User: How does a nanobody hold a surface where greasy leucines and isoleucines lie among charged side chains, mostly acidic ones? The target is a glutaredoxin from Xanthomonadales.

Target sequence: MDVVDEIKAIVAAHPIVLFMKGTPEFPTCGFSDRAVKALEAAGAVFHPVNVLADPRIRAGLPHYSNWPTFPQLFLLGEFIGGCDIVEDLHAAGELKRMAAEVAGADS

Starting nanobody: QVQLVESGGGLVQAEGSLRLSCLVSGDISFYISLGWYRQAPGKQREFVARILGESITNYADSVRGRFTISKDNSKKTLYLQMGSLQPEDTAVYYCRLTSLNSYWGQGTQVTVSS

Structure prediction before any mutation:
């Protein structure tokens, strides 16, 4: 199965997806850790994907999203940004607002 | 129903500039994302630039420093100011608005000649 199709399926199945290095409990990258902390502080319910456990996704996602680094946050199937953007959205109160807005789509 | 109409595309020489507009039929305040994507022949549609919420901007590396995204809520218009254009920027450019629903424009052609 094409990795692009797998990525599309993952981001379609969950309103909020964070592709990260490690897991929320054990992040292996400081940028991934910061993104998780911002999402948790915003009260977001998100689906984490550990790209270190799936080399095909790790290699393919930057081409799919046109973004070279991790973490990568997706909302409603759209790539939103990496760690710096997630933190900026959190500091502006926008991450909390967006997480609340999409919570009704969570199933 | 929200409708999006892109304009401002055309033919331009390398190192030139264009400003794209995306006129929206409704209010554009407080979307999750307002953005521009592009698709060159034979390639996947790719992210170019977006406004998240009301003020947070994000750019693809290939356009950072050359393109500027902005919006005018009173005119219901999203803009992309494109500078230092190169032949590699040749594509159909699409605007996109995202909330619980996602809306796309029909696209406007940008062609950069050498």
């Amino acid at each position: 199965m094409d990795v692009v199709d797998e990525i599309k399926a993952i981001v379609a199945a969950h309103p909020i997806v964070l592709f990260m290095k490690g897991t929320p409990e054990f992040p292996t990258c400081g940028f991934s850790d910061r993104a998780v902390k911002a999402l948790e502080a915003a009260g977001a319910v998100f689906h984490p994907v550990n790209v270190l456990a799936d080399p095909r996704i790790r290699a393919g996602l930057p081409h799919y999203s046109n973004w070279p680094t991790f973490p990568q946050l997706f909302l409603l199937g759209e790539f939103i940004g990496g760690c710096d953007i997630v933190e900026d959205l959190h500091a502006a109160g926008e991450l909390k607002r967006m997480a609340a807005e999409v919570a009704g789509a969570d199933s | 129903q929200v409708q999006l109409v892109e304009s401002g595309g055309g033919l331009v020489q390398a190192e030139g500039s264009l400003r794209l507009s995306c006129l929206v039929s409704g209010d554009i305040s407080f979307y999750i994302s307002l953005g521009w994507y592009r698709q060159a022949p034979g390639k996947q549609r790719e992210f170019v630039a977006r406004i998240l919420g009301e003020s947070i901007t994000n750019y693809a590396d290939s356009v950072r420093g050359r393109f500027t995204i902005s919006k005018d809520n009173s005119k219901k218009t999203l803009y992309l100011q494109m500078g230092s254009l190169q032949p590699e920027d040749t594509a159909v450019y699409y605007c996109r608005l995202t909330s619980l629903n996602s809306y796309w424009g029909q696209g406007t052609q940008v062609t950069v000649s050498s």

Advisor: It has to cover the hydrophobic groups without stranding charges away from water or a partner. All structures and outcomes here are computed rather than measured, with each effect drawn from comparing predicted interfaces. Numbering runs sequentially along each chain, without an antibody scheme. Each candidate carries nanobody mutations and is compared with the parent sequence, the best design so far.

User: Take I to F at position 56 and T to R at position 98. I56 in CDR2 rests on target D88 and L89; T98 in CDR3 hydrogen-bonds to target E78. Claim: candidate and parent bind about equally. True or false?

Advisor: False; predicted binding is worse. F56 keeps the same neighbors, while R98 trades E78 for the target's L76, hydrogen-bonding to its backbone. Either replacement may be too bulky.

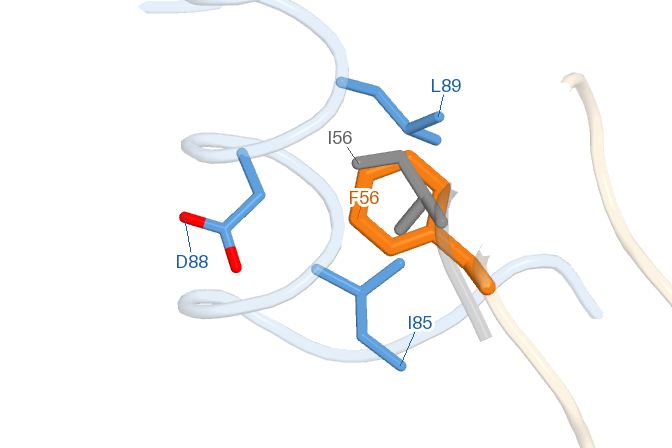
I to F at position 56 near target I85, D88 and L89, with the old side chain gray, the new orange and target residues blue. Each close-up shows one of several predicted models, with close polar atoms joined by dashes; the text goes by what most predictions agree on, which may be fewer bonds.

User: Try I to V at position 56, N to D at position 58 and N to R at position 101. N58 grazes target I80 and I85; N101 has no lasting contact. Would these tighten or loosen the grip?

Advisor: Tighten it, the prediction says, making this the parent sequence. V56 still meets target D88 and L89, D58 settles against I85, and R101 stays unengaged. Nanobody F30 and I32 lose target R97 and M98, respectively. The CDR2 loop may fit better, but no single mutation can take credit.

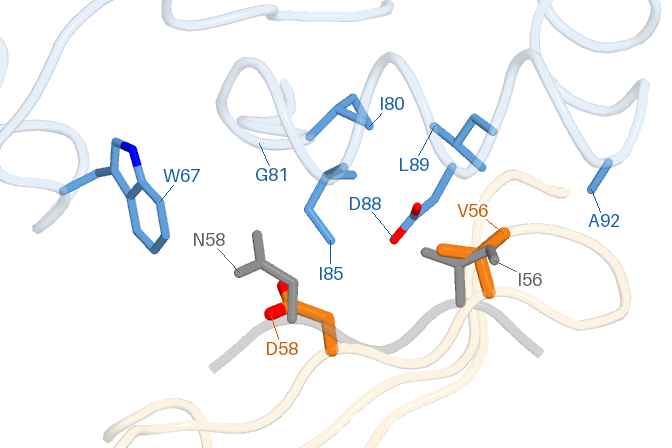
I to V at position 56 and N to D at position 58, near target I80, I85, D88 and L89.

User: Consider S to N at position 55 and R to G at position 96. S55 brushes target A92; R96 forms a salt bridge with target E78. Is this an improvement?

Advisor: No, it's a large predicted step backward, with no reliable docking. Removing a positive partner for E78 is a plausible cause, though N55 may contribute.

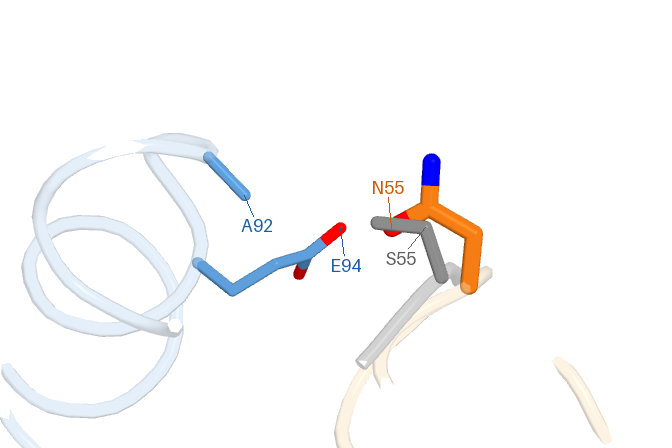
S to N at position 55, near target A92 and E94.

User: What about F to Y at position 30, S to D at position 55 and S to K at position 99? F30 in CDR1 lies against target L76 and E101, S55 skims A92, and S99 skims L76. Are these tolerated without loss of affinity?

Advisor: No, much predicted affinity is lost. Y30 disengages, and D55 puts negative charge beside target E94. Those costs apparently outweigh K99's new salt bridge to target E101 and L100's contact with target L76.

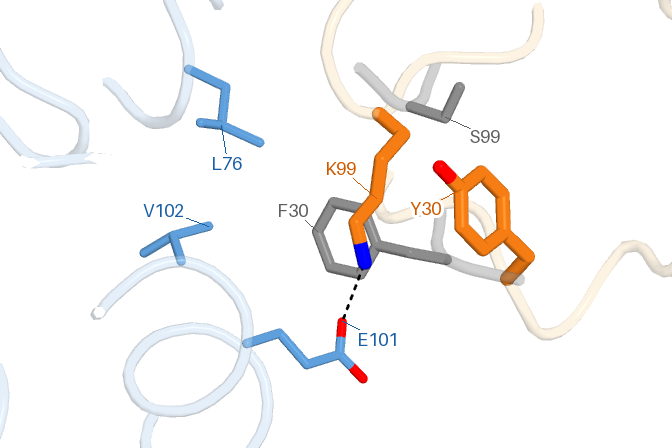
F to Y at position 30 and S to K at position 99, near target L76, E101 and V102.

User: G53 in CDR2 lightly touches target E94, R97 and M98. Up, down, or flat: binding after G to P at position 53?

Advisor: Sharply down in the prediction, which finds no trustworthy arrangement. Proline adds bulk and restricts the backbone where the loop probably needs glycine's smallness or flexibility.

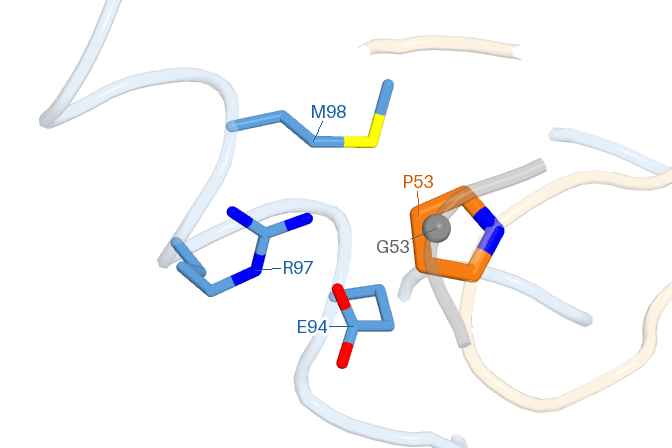
G to P at position 53, near target E94, R97 and M98.

User: Take F to H at position 30, D to E at position 58 and R to L at position 96. The old residues meet target L76 and E101, I85, and E78, respectively. Which direction does binding move?

Advisor: Steeply downward, as modelled, leaving the pose uncertain. Histidine is more polar than phenylalanine and leucine cannot form a salt bridge, but the three effects can't be separated.

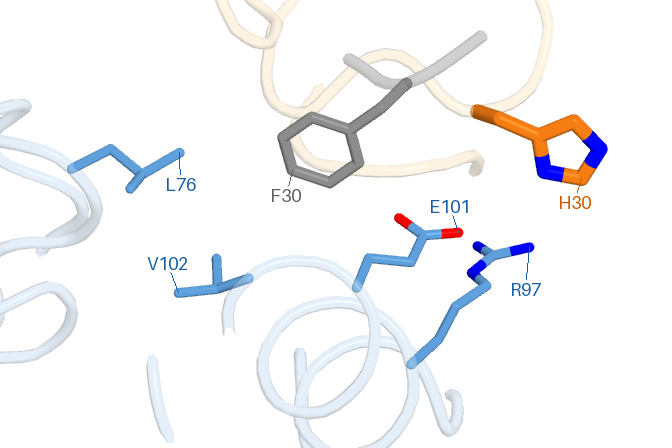
F to H at position 30, laid onto the parent's pose near target L76, R97, E101 and V102.

User: Try I to L at position 32 and V to L at position 56. I32 sits against target L75 and L76, V56 against D88 and L89. Claim: binding stays about equal. True or false?

Advisor: False; it is predicted to weaken. Both leucines keep those neighbors, and L32 adds target M98, so contacts don't explain the loss. Perhaps side chains that branch near the backbone fit better.

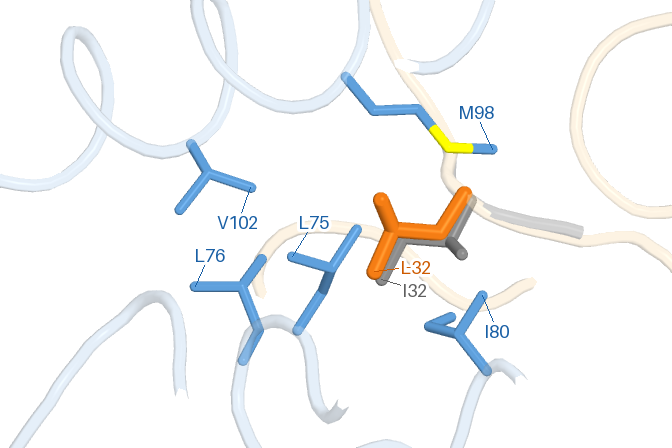
I to L at position 32, near target L75, L76 and M98.

User: Now T to A at position 98 and S to E at position 102. T98 leans on target E78; S102 has no persistent contact. Tighter or looser?

Advisor: Tighter, by prediction, and both mutations enter the parent sequence. A98 stays against E78, I32 now reaches it too, and E102 remains free. Alanine may relieve crowding, though E102 could act indirectly.

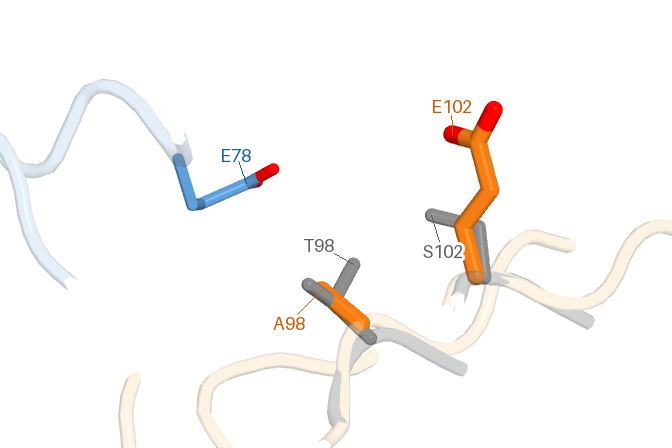
T to A at position 98 and S to E at position 102, with target E78.

User: Consider R to I at position 50 and D to S at position 58. R50 in CDR2 salt-bridges target E78 and hydrogen-bonds to the backbone of F79 and I80; D58 contacts I85. Does this improve on the parent?

Advisor: No, it's a major predicted setback. I50 only grazes E78, S58 only grazes I85, and I32 and A98 leave E78. New contacts from nanobody L52, E54 and L100 don't compensate. Isoleucine cannot donate side-chain hydrogen bonds to the target's strand, which probably matters.

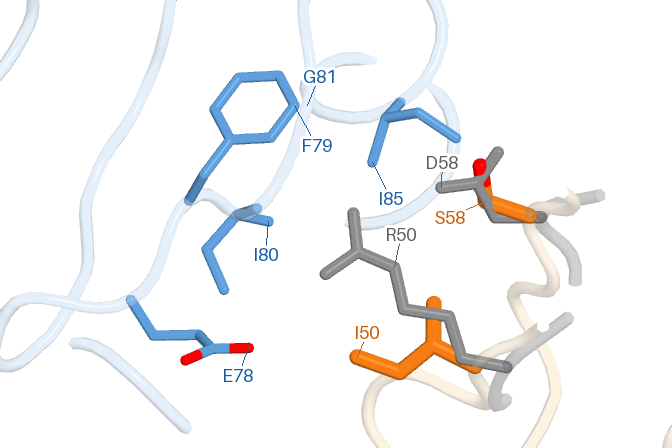
R to I at position 50 and D to S at position 58, near target E78, F79, I80 and I85.

User: Try I to Y at position 32, G to T at position 53 and L to W at position 100. I32 contacts target L75, L76 and E78; G53 skims E94, R97 and M98; L100 skims L76 and A105. Is affinity preserved?

Advisor: No, predicted affinity falls greatly, and no dependable complex emerges. All three residues grow, so crowding is plausible.

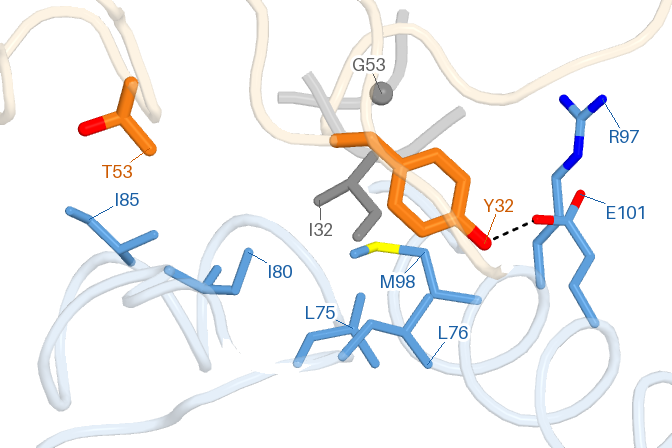
I to Y at position 32 and G to T at position 53, near target L75, L76, R97 and M98.

User: Take S to T at position 33 and G to S at position 53. S33 brushes target E78, and G53 brushes E94, R97 and M98. Up, down, or flat?

Advisor: Down, as computed. T33 hydrogen-bonds to E78 and S53 presses against E94 and M98, but R50's salt bridge and D58's contact with target I85 disappear. Even small additions may displace neighbors.

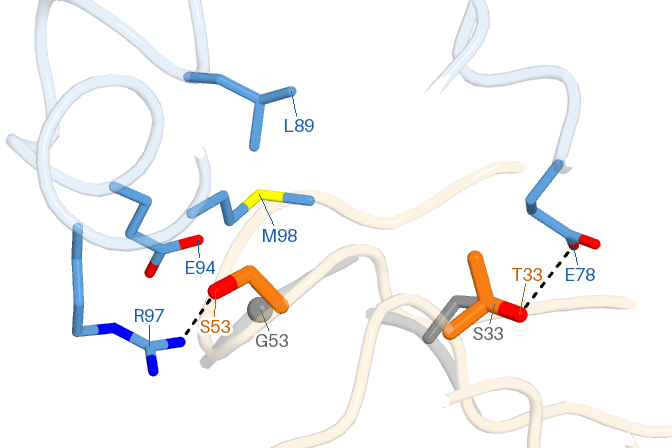
G to S at position 53 and S to T at position 33, near target E78, E94 and M98.

User: What about Y to Q at position 31, G to E at position 53 and R to K at position 96? Y31 grazes target R97, G53 lies by E94, R97 and M98, and R96 pairs with E78. Which way does binding go?

Advisor: Far downward in the prediction, with no credible docking. E53 would bring bulk and like charge near target E94. Lysine keeps arginine's charge but not its geometry; its share of the loss is unknown.

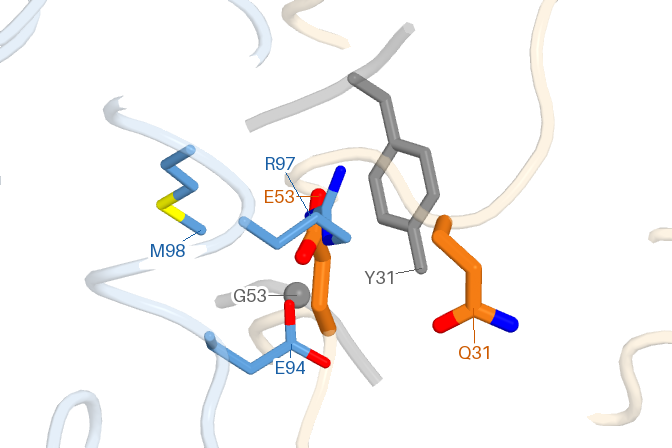
G to E at position 53 and Y to Q at position 31, laid onto the parent's pose near target E94, R97 and M98.

User: Consider F to L at position 30 and A to S at position 98. F30 touches target L76 and E101, and A98 touches E78. Claim: this binds like the parent. True or false?

Advisor: False; modelled binding is much worse. L30 loses its hold and I32 leaves target E78. S98 and S33 hydrogen-bond to E78, and L52 and L100 gain hydrophobic contacts, apparently without making up the difference.

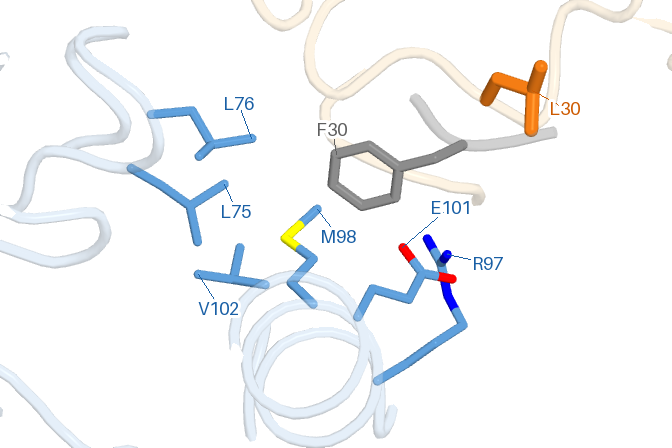
F to L at position 30, near target L76, E101 and V102.

User: Try F to Y at position 30, E to H at position 54 and D to L at position 58. F30 meets target L76 and E101, E54 makes a backbone hydrogen bond with E94, and D58 meets I85. Would the grip tighten or loosen?

Advisor: It is expected to loosen greatly, and the placement becomes unreliable. Both Y30 candidates fare badly, hinting at an unwelcome hydroxyl, but neither isolates it.

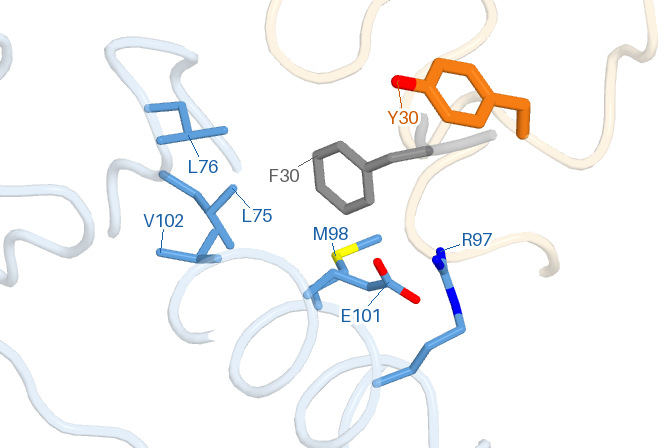
F to Y at position 30, laid onto the parent's pose near target L76, E101 and V102.

User: Is F to L at position 30 alone an improvement, replacing the ring against target L76 and E101?

Advisor: No, it's a predicted step backward. L30 makes no lasting contact, suggesting leucine lacks the ring's reach. Nanobody S33 and L52 gain contacts, while R50's salt bridge and A98's contact with target E78 go. The larger drop with S98 included suggests that serine carries its own cost.

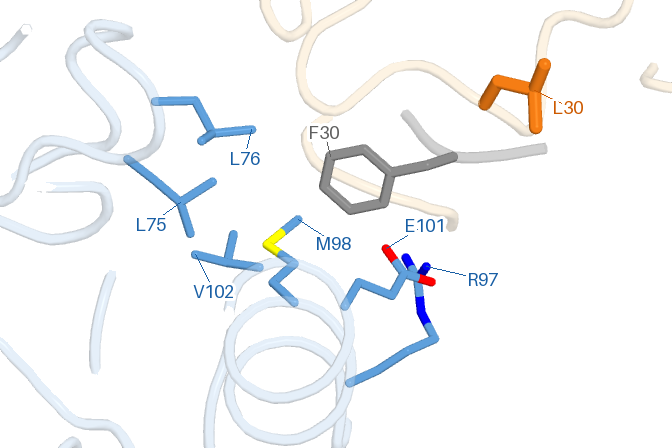
F to L at position 30, with target L75, L76, M98 and E101.

User: Y31 in CDR1 only brushes target R97. Is Y to T at position 31 tolerated without loss of affinity?

Advisor: Yes, and predicted affinity even improves, so this becomes the parent sequence. T31 has no steady contact itself, but F30 now also reaches target V102 and A105. S33 hydrogen-bonds to target E78, while R50's salt bridge goes. Threonine may let the loop seat F30 more fully.

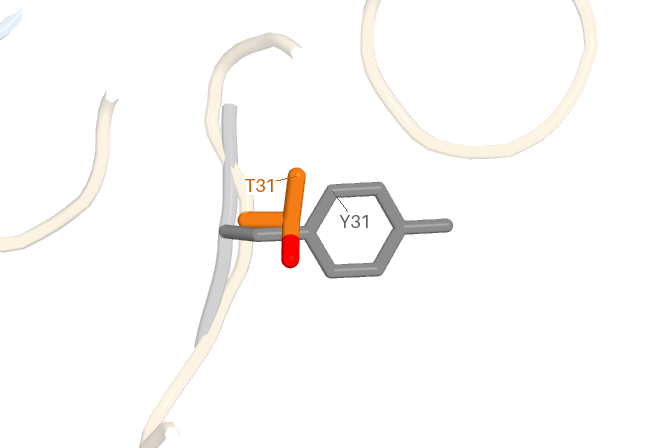
Y to T at position 31, with no target residue close enough to draw.

User: On this parent, take G to P at position 53, where glycine skims target E94, R97 and M98. Up, down, or flat?

Advisor: Far down, the prediction says. The nanobody shifts, bringing P53 against target I80 and L89. F30 loses target L76 and A105, and R50 loses its bond to F79's backbone. Proline seems to fit only by dislodging other anchors.

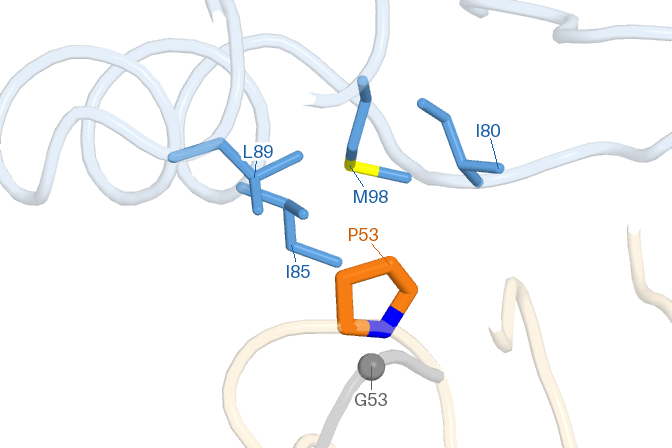
G to P at position 53, with the old binder laid onto the new pose near target I80, I85, L89 and M98.

User: Take E to Q at position 54 and A to G at position 98. E54 has a backbone hydrogen bond with target E94, and A98 rests on E78. In which direction does binding change?

Advisor: Downward; predicted binding deteriorates. Q54 keeps its bond and lies closer against E94, and R50's salt bridge returns. However, G98 hardly reaches E78, I32 leaves it, and L52 leaves target I85. Alanine's methyl may be useful filler, though Q54 could share the blame.

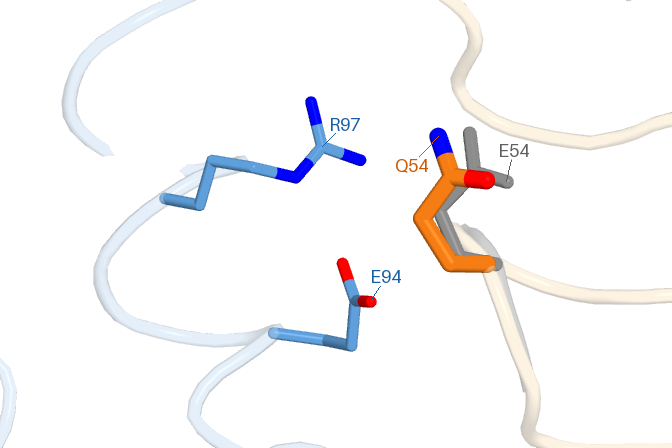
E to Q at position 54, near target E94 and R97.

User: Which design is best overall, and what does this target want?

Advisor: The best carries T31, V56, D58, A98, R101 and E102. Its interface is confidently modelled, and its predicted binding is far better than the start's.

Final nanobody: QVQLVESGGGLVQAEGSLRLSCLVSGDISFTISLGWYRQAPGKQREFVARILGESVTDYADSVRGRFTISKDNSKKTLYLQMGSLQPEDTAVYYCRLASLREYWGQGTQVTVSS

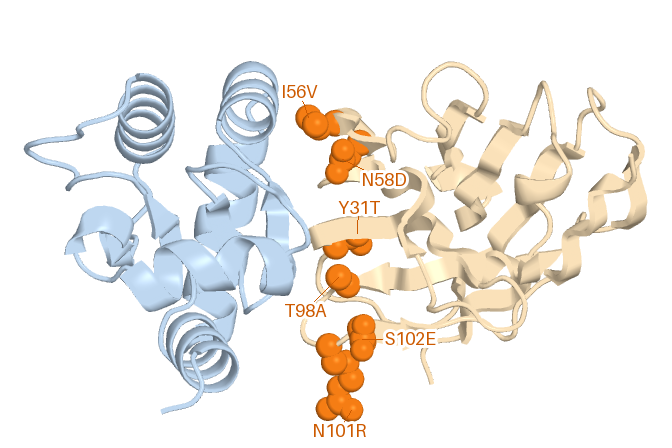
The final complex, with target pale blue, binder pale orange and side chains differing from the start as orange spheres.

The predictions favor hydrophobic cover from nanobody F30 over target L76, E101, V102 and A105, and from I32 over L75 and L76, with threonine rather than tyrosine between them. In CDR2, L52 covers target I80 and I85, compact V56 meets D88 and L89, and D58 adjoins I85.

Around target E78, they favor R96 for a salt bridge, S33 for a hydrogen bond and small, nonpolar A98 alongside. R50 bonds to the backbone of target F79 and I80, while its salt bridge appears dispensable. Nanobody E54's backbone and S55 hydrogen-bond to target E94.

The clearest things to avoid are proline in place of G53 and leucine in place of F30. Combined mutations also caution against other side chains at 53, replacing either interface arginine, acid at 55 and bulk at 56 or 98. Added contacts alone don't bring better predicted binding, especially when existing anchors slip.